# Mutating a minibinder against a lasso peptide biosynthesis B2 protein

The target was the lasso peptide biosynthesis B2 protein from *Sphingomonas*.

Target sequence: MAWPAGGGQSGRVARRLLSRFAAVTPERRRLLAEAAAALVAAWLLIRVRPFLKTLAFGQPAAGHDDGVAPRHLASAVVSAAGKLPWPMVCFPQGLALQRMLRRRGHDARLHYGIARPGEGPLKAHVWVSLDGETLVGGETAAEFREVARYP

Starting binder: DLELLRLLHDIFRLAIENGFRSEVVELRVSPRVREALRRAEDDPEAMREVIDELREVIERERRRARR

The two are predicted to dock like this:
Amino acid sequence: MAWPAGGGQSGRVARRLLSRFAAVTPERRRLLAEAAAALVAAWLLIRVRPFLKTLAFGQPAAGHDDGVAPRHLASAVVSAAGKLPWPMVCFPQGLALQRMLRRRGHDARLHYGIARPGEGPLKAHVWVSLDGETLVGGETAAEFREVARYP
Amino acid sequence: DLELLRLLHDIFRLAIENGFRSEVVELRVSPRVREALRRAEDDPEAMREVIDELREVIERERRRARR
């Protein structure tokens, strides 16, 4: 008997996690890798590059459209953001998603908003839309007045 | 408006540099800025006032961060 016998609670949880990871398709893994790379690049650019270079990251030349649904691209960005060691808040997520969408020929828009005037601190938020549908940041976007859009 | 977009970019950069973890960036602003934001909904000239005050807030936060 080469291994300890399985069958405890820990063994069942480990098998479930391995089985769910193995069920992730190669296509989904590629999307998660692309999203992670875009998130890290956006995070670094926001920290170290001028504003115009940061915006240009979301405006790449269109390339091959692999047919992946825009909501799946948004899901990959959100999932990857949750796994990275840095807080990937709305702006890195928006830039990364905009880049992934525009590389596939989708006309994704990046929206910047401020909260309607109130008594608390000024709040600012970024979200992404495609064809009028908000793909990332939509849960809080309704609380904000859009003050800028790019493009 | 590219100037407003630049200011918003600077706000998000500061948030990231200071380890901000919320999906929404929060800044303390004076009552004057708050009133200007209310007026800017109907008055483009008031938006310029907002821009000027936000630039001052950003410059103050940059000086603090460099200490």
């Amino acid at each position: 008997m080469a291994w300890p016998a399985g069958g405890g609670q820990s063994g069942r949880v480990a098998r479930r996690l391995l089985s769910r990871f193995a069920a992730v398709t190669p296509e989904r893994r590629r999307l998660l890798a692309e999203a992670a790379a875009a998130l890290v690049a956006a995070w670094l650019l926001i920290r170290v590059r001028p504003f115009l270079k940061t915006l240009a990251f979301g405006q790449p030349a269109a390339g091959h459209d692999d047919g992946v649904a825009p909501r799946h691209l948004a899901s990959a960005v959100v999932s990857a953001a949750g796994k990275l060691p840095w807080p990937m808040v709305c702006f890195p997520q928006g830039l990364a998603l905009q880049r992934m969408l525009r590389r596939r020929g989708h006309d994704a828009r990046l929206h910047y908003g401020i909260a309607r005037p109130g008594e608390g601190p000024l709040k600012a938020h970024v979200w992404v839309s495609l064809d009028g549908e908000t793909l990332v940041g939509g849960e809080t976007a309704a609380e904000f007045r859009e003050v800028a859009r790019y493009p | 408006d590219l100037e407003l977009l630049r200011l918003l970019h600077d706000i998000f950069r500061l948030a990231i540099e200071n380890g901000f973890r919320s999906e929404v960036v929060e800044l303390r602003v004076s009552p004057r800025v708050r009133e200007a934001l209310r007026r800017a909904e109907d008055d483009p000239e008031a938006m310029r006032e907002v821009i000027d005050e936000l630039r001052e807030v950003i410059e103050r936060e940059r000086r603090r961060a460099r200490r």

Every structure and binding outcome here was predicted by computation, not measured.

## Step 1: Val29→Gln and Leu37→Val

This pair was predicted to diminish binding, so the starting design remained the incumbent. In a binder loop, Gln29 kept valine's contact with target Leu122 and added backbone hydrogen bonds there and at Gly120. In helix 2, however, the shorter Val37 lost target Pro117, and binder Arg34 lost its bonds to the same target loop. Those losses may have outweighed the gains.

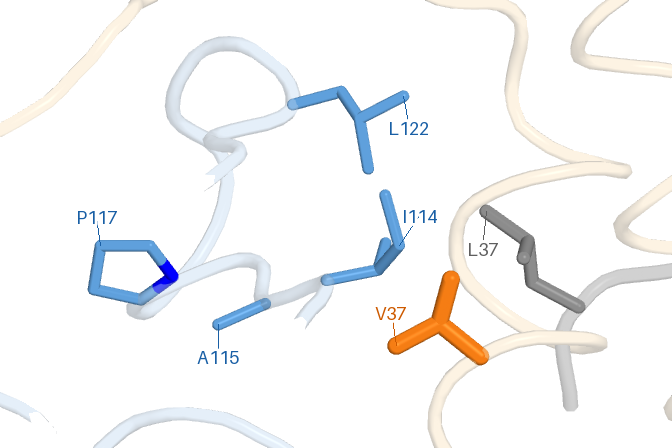
Leu37→Val near target Ile114 and Pro117, with the old side chain gray, the new one orange and target residues blue. These views use one predicted model apiece and draw its polar contacts as dashes; the text follows the consensus of the predictions, so the two can differ.

## Step 2: Glu23→Phe and Glu41→Asp

Predicted binding stayed about level, and neither mutation was kept. Loop residue Phe23 reached beyond glutamate's partners to target Gln93, His125 and Gly137. In helix 2, Asp41 formed a salt bridge with target Arg145 instead of Arg116. The broader contact brought no net benefit.

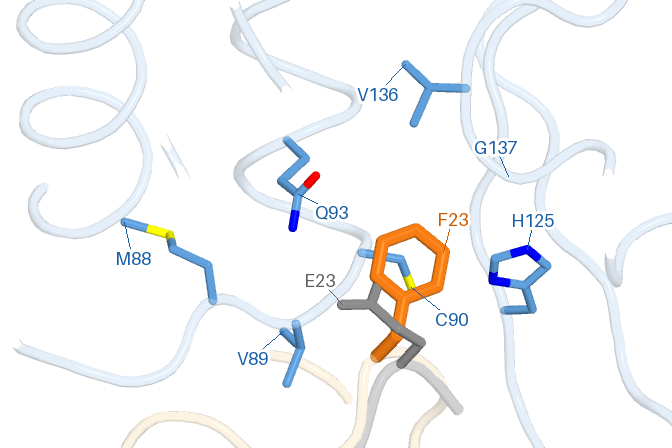
Glu23→Phe among target Val89, Cys90, Gln93 and His125.

## Step 3: Arg34→Lys

This helix 2 mutation was computed to be neutral and was set aside. Arginine had hydrogen-bonded to the target backbone at Gly118 and Gly120; lysine did likewise and added Glu119. Either long, positive donor apparently suited this loop.

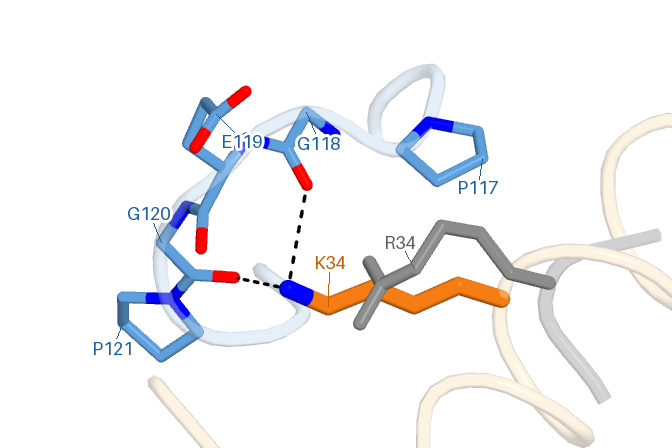
Arg34→Lys beside target Gly118, Glu119 and Gly120.

## Step 4: Phe12→Ala, Glu23→Lys and Glu26→Gly

These mutations were expected to make little difference, and the incumbent stood. In helix 1, Phe12 had nestled among target Cys90, Phe91, Ala124, His125 and Val126, whereas alanine reached only Phe91. Lys23 and Gly26 also gave up most contact. Binder Leu8 gained target Ile114 and binder His9 bonded to target Tyr112, which may have compensated, though the contacts did not fully explain such tolerance.

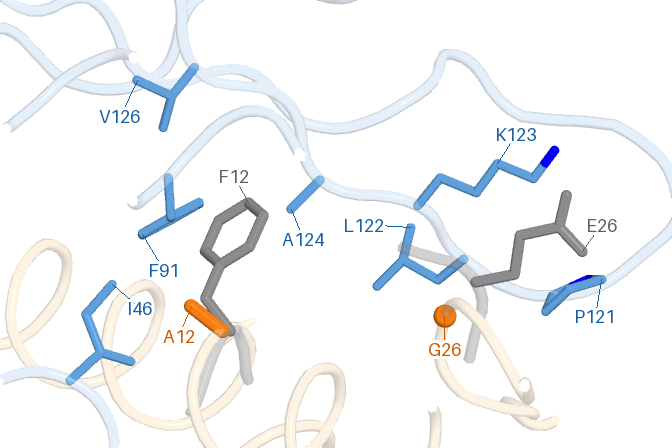
Phe12→Ala and Glu26→Gly with target Phe91, Pro121, Lys123 and Val126.

## Step 5: Arg38→Phe

The predicted effect was negligible, so arginine stayed. From helix 2, phenylalanine retained target Pro117, added Arg116 and Arg145, and bonded to the latter through its backbone. The contacts left it unclear why this gave no advantage.

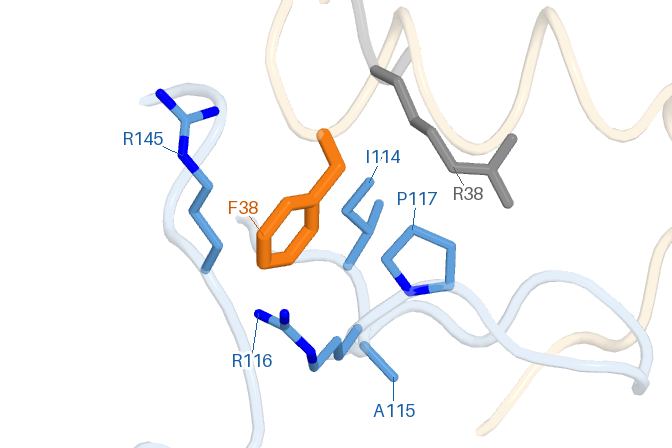
Arg38→Phe near target Arg116, Pro117 and Arg145, with the old binder laid onto the new pose.

## Step 6: Glu26→Lys

Reversing this charge left computed binding essentially unchanged, and the mutation was dropped. Both side chains extended from the binder's strand to lie against target Pro121 and Lys123, suggesting that charge mattered little here despite the neighboring lysine.

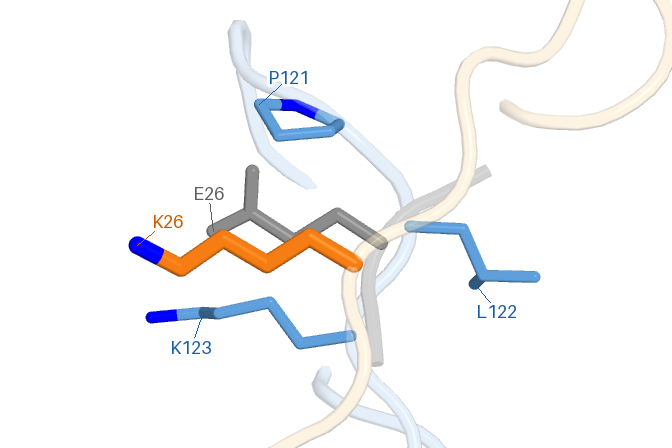
Glu26→Lys alongside target Pro121 and Lys123.

## Step 7: Leu8→Met

Methionine was predicted to boost binding and joined the incumbent. From helix 1, leucine had contacted only target Tyr112, while methionine also reached Ile114 and Val147. Its longer, flexible, unbranched side chain probably fitted this hydrophobic patch more fully.

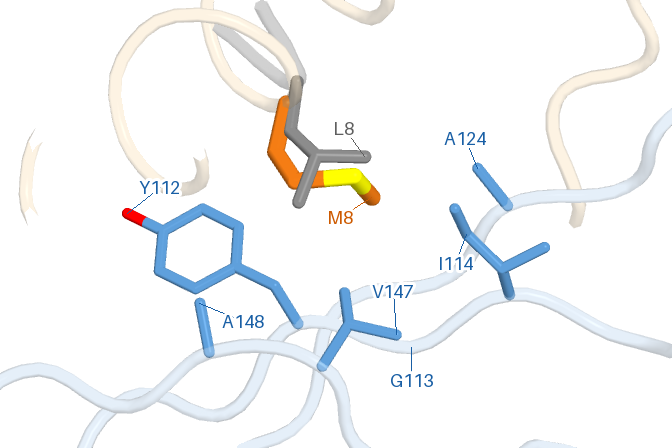
Leu8→Met among target Tyr112, Ile114 and Val147.

## Step 8: Leu4→Val

This mutation was expected neither to help nor to hurt the Met8 incumbent and was not adopted. Near the start of helix 1, leucine had only grazed target Val147. Valine settled against Val147 and Ala148, but closer contact here seemed to be worth little.

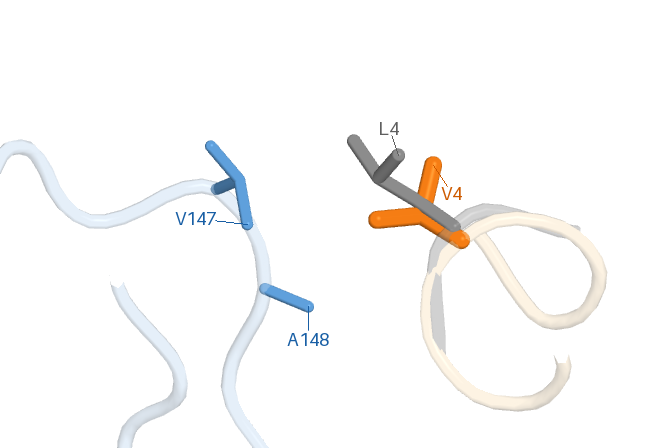
Leu4→Val next to target Val147 and Ala148.

## Step 9: Phe12→Tyr

Tyrosine was computed to be unfavorable, so Phe12 remained. The ring kept the same neighbors, and the residue gained hydrogen bonds to the target backbone at Ala124 and His125. Burying a hydroxyl means stripping away its water, and in this largely nonpolar pocket the new bonds may not have repaid that cost.

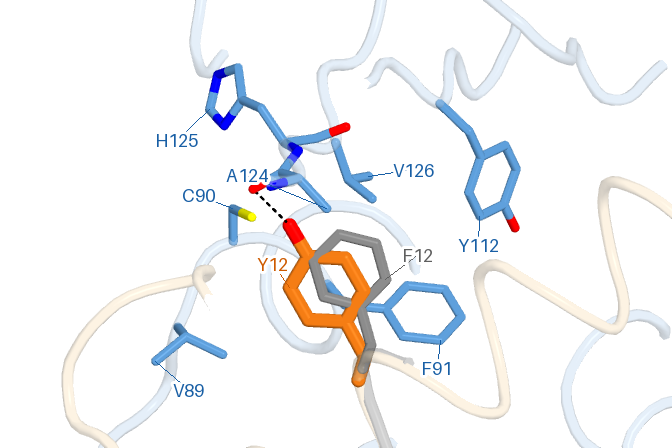
Phe12→Tyr surrounded by target Phe91, Ala124, His125 and Val126.

## Step 10: Ile16→Trp and Arg38→Asp

The predicted effect was negative, and both mutations were discarded. Ile16 in helix 1 had fitted among target Trp43, Ile46, Arg47 and Pro92; tryptophan, perhaps too bulky, retained only Arg47. Asp38 formed a salt bridge with target Arg116, but binder Glu41 lost its own. Either mutation could have been responsible.

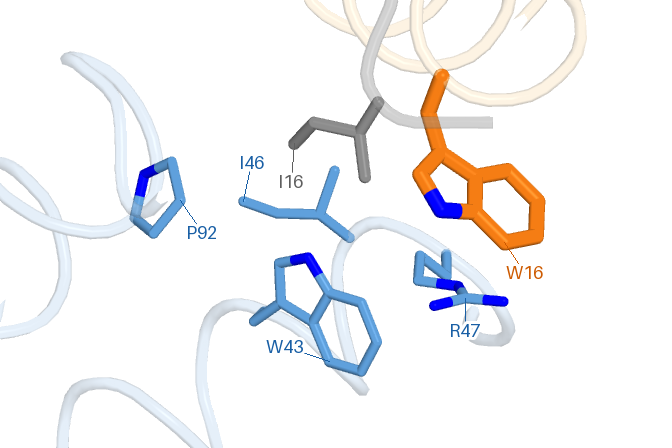
Ile16→Trp near target Trp43, Ile46, Arg47 and Pro92.

## Step 11: Leu2→Met and Val24→Ile

Computed binding hardly moved, leaving the incumbent in place. Met2 rested on target Phe51 as leucine had. In the loop before the binder's strand, Ile24 added target His125 and Thr140 to valine's partners, Lys123 and Phe144. Elsewhere, binder His9 gained contacts while Glu41 lost its salt bridge, possibly an even trade.

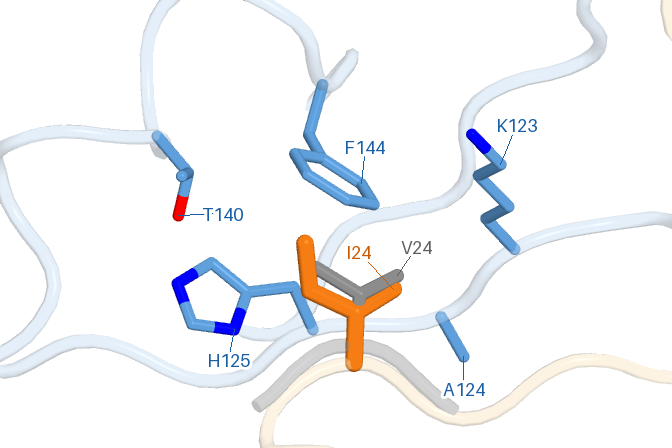
Val24→Ile with target Lys123, His125, Thr140 and Phe144.

## Step 12: Leu4→Ile

Isoleucine was predicted to leave binding much as it was and was not kept. Like valine, it turned a glancing touch into steady contact with target Val147 and Ala148, again suggesting that this position had little influence.

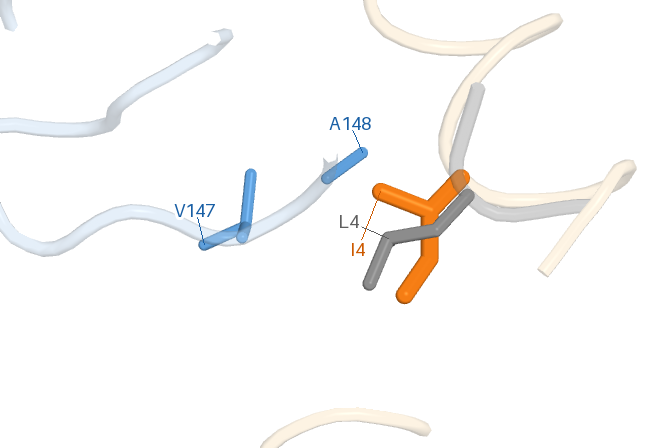
Leu4→Ile beside target Val147 and Ala148.

## Step 13: Leu5→Glu, Arg6→Val and Glu26→Leu

This combination was expected to hurt binding severely and was rejected. The binder could not be placed reliably, so its new contacts were unknown. Leu5 had sat among target Phe51, Tyr112, Ala148 and Tyr150, with binder Arg6 also against Phe51. A carboxylate in that aromatic cluster was a plausible cause, though it was never tested alone.

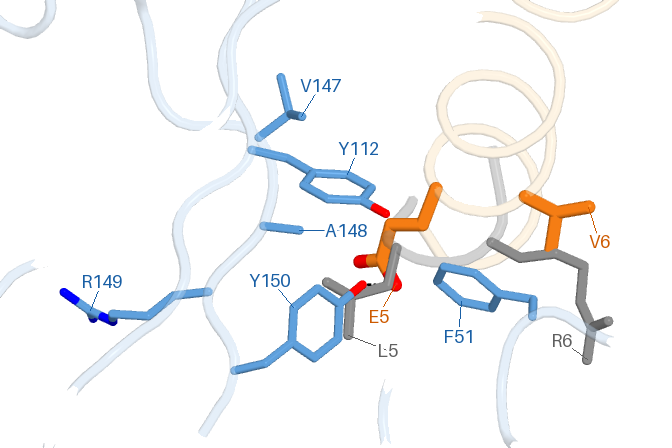
Leu5→Glu and Arg6→Val with target Phe51, Tyr112 and Tyr150.

## Step 14: Leu4→Phe, Phe12→Lys and Glu41→Asn

These mutations were computed to be strongly unfavorable, and the incumbent held. No trustworthy bound arrangement emerged. Lysine would have brought charge into the pocket lined by target Phe91 and Val126, a likely penalty. Asn41 also could not preserve the salt bridge to target Arg116, and Phe4 added bulk, so the cause stayed unresolved.

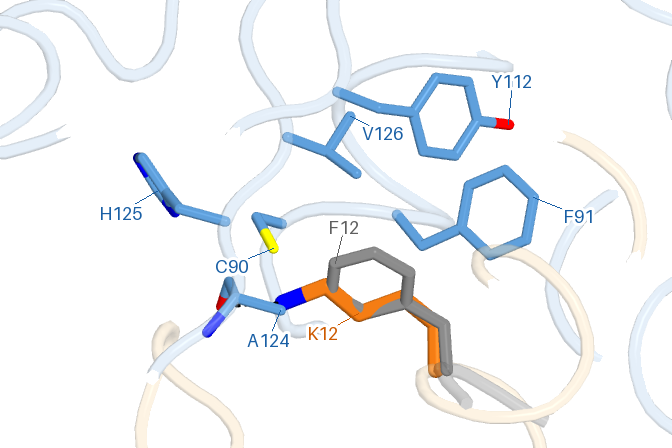
Phe12→Lys with target Cys90, Phe91 and Val126.

## Step 15: Glu23→Asn, Val24→Ile and Glu26→Thr

The predicted effect was positive, and all three mutations were carried forward. Glu23 had engaged only target His125 in the incumbent; Asn23 kept the backbone bond there, touched Val89 and hydrogen-bonded to the Cys90 backbone. Ile24 retained valine's partners, while Thr26 kept target Pro121 but lost Lys123. A compact, neutral amide may have suited the approach to the target backbone, but the credit belonged to the group.

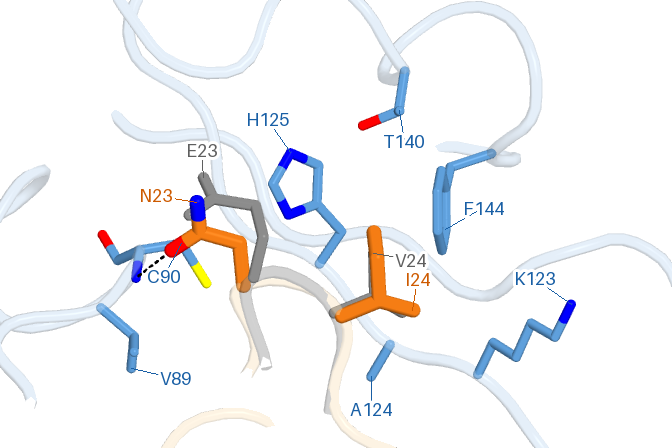
Glu23→Asn and Val24→Ile near target Val89, Cys90, His125 and Phe144.

## Step 16: Phe20→Gln and Ser22→Gly

This loop pair was expected to help and entered the incumbent. Both positions only brushed the target around Val89, before and after. Nearby, binder Ile16 gained target Val89, and binder Asn23 exchanged its bond to target His125 for a backbone-to-backbone bond with Cys90 and a hydrogen bond to Gln93. The benefit was probably indirect, perhaps because glycine's flexibility let the loop settle differently.

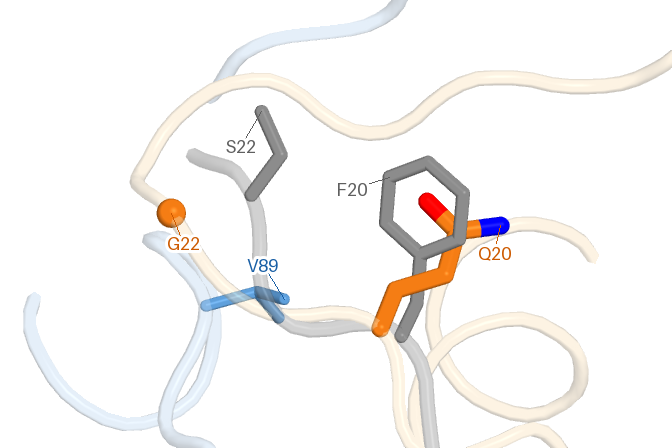
Phe20→Gln and Ser22→Gly near target Val89.

## Step 17: Leu4→Ile and Ala65→Leu

No appreciable change in binding was predicted, and neither mutation was retained. Ile4 again firmed up contact with target Val147 and Ala148. Position 65, in helix 3, had no lasting contact with the target as either residue.

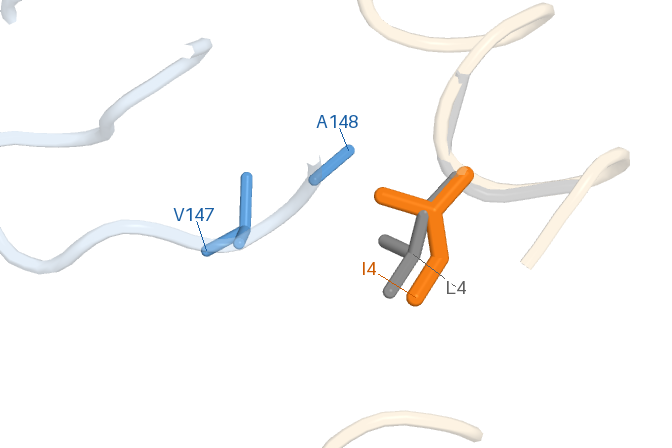
Leu4→Ile against target Val147 and Ala148.

## Step 18: Leu4→Ile, Thr26→Val and Val57→Ile

Together these were predicted to diminish binding and were dropped. Ile4 behaved as before, Val26 touched target Pro121 as threonine had, and Ile57 in helix 3 stayed off the interface. The contacts did not explain the decline, although Ile4's earlier neutrality pointed toward the other mutations.

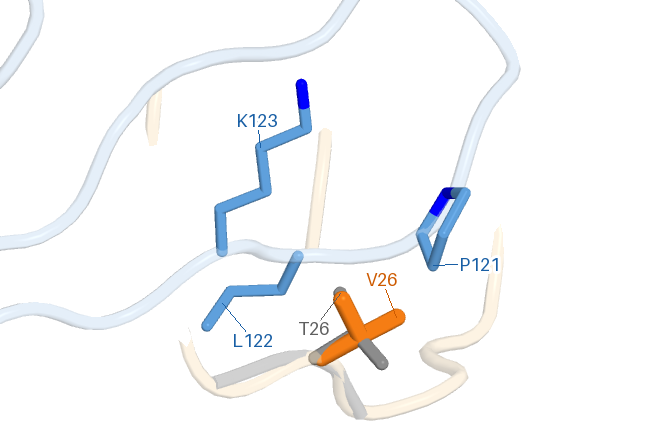
Thr26→Val alongside target Pro121, Leu122 and Lys123.

## Step 19: Arg6→Trp, Val29→Pro and Glu41→Lys

The predicted effect was sharply negative, so the incumbent stayed. Trp6 kept target Phe51, but Pro29 lost target Leu122, and Lys41 left target Pro117 to skim Arg116. Binder Asn23 also lost its backbone pairing with target Cys90. Proline may have distorted the loop after the binder's strand, or lysine may have been repelled by the target's arginines.

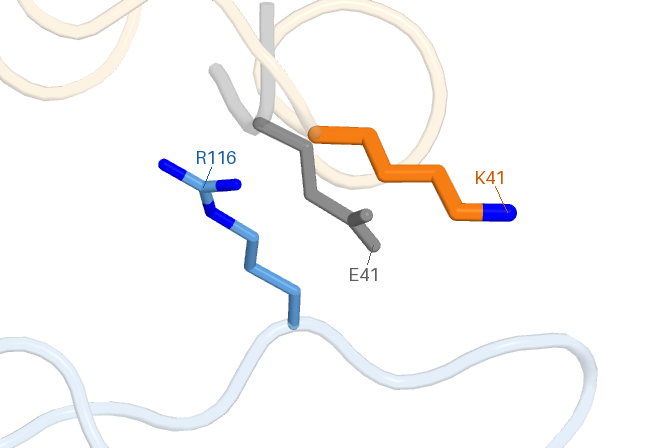
Glu41→Lys near target Arg116, with the old binder laid onto the new pose.

## The final design

The best design came from step 16 and carried Leu8→Met, Phe20→Gln, Ser22→Gly, Glu23→Asn, Val24→Ile and Glu26→Thr. It was predicted to bind far better than the starting design, with a confidently modeled interface.

Final binder: DLELLRLMHDIFRLAIENGQRGNIVTLRVSPRVREALRRAEDDPEAMREVIDELREVIERERRRARR

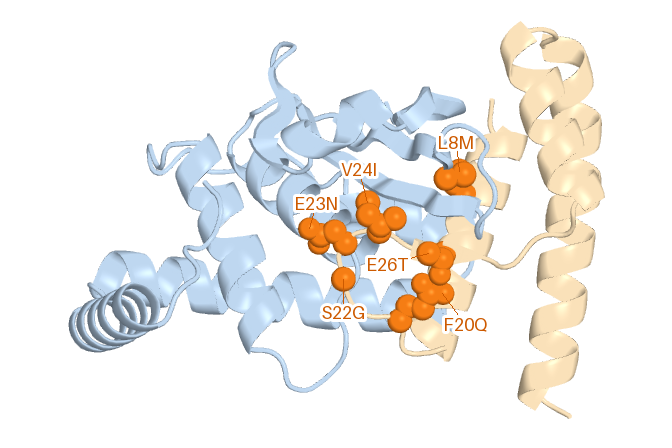
The whole final complex, with the target pale blue, the binder pale orange and side chains that differ from the start as orange spheres.

## What this target wants from a binder

The predictions favored a nonpolar face on binder helix 1: Leu5 in the target's aromatic cluster, flexible Met8 reaching target Ile114 and Val147, Phe12 beside target Phe91, and moderately sized Ile16 against target Trp43 and Ile46. Binder His9 and Arg13 supplied hydrogen bonds alongside. Of the mutations kept, only Met8 showed its benefit in isolation.

They also favored backbone pairing, with binder Asn23, Val25 and Leu27 meeting target Cys90, Ala124 and Leu122, respectively. The preferred sequence around this stretch combined polar Gln20, flexible Gly22, neutral Asn23, hydrophobic Ile24 and small Thr26. Beyond it, aliphatic Val29 and Leu37 covered target Leu122. Swapping aliphatic residues at binder position 4, reversing charge at 26 or adding a ring at 38 earned nothing.

The predictions argued against a hydroxyl at binder position 12. Less certainly, because the mutations came in groups, they disfavored charge at 5 or 12, a bulky ring at 16, glutamine or proline at 29, and loss of the acid at 41.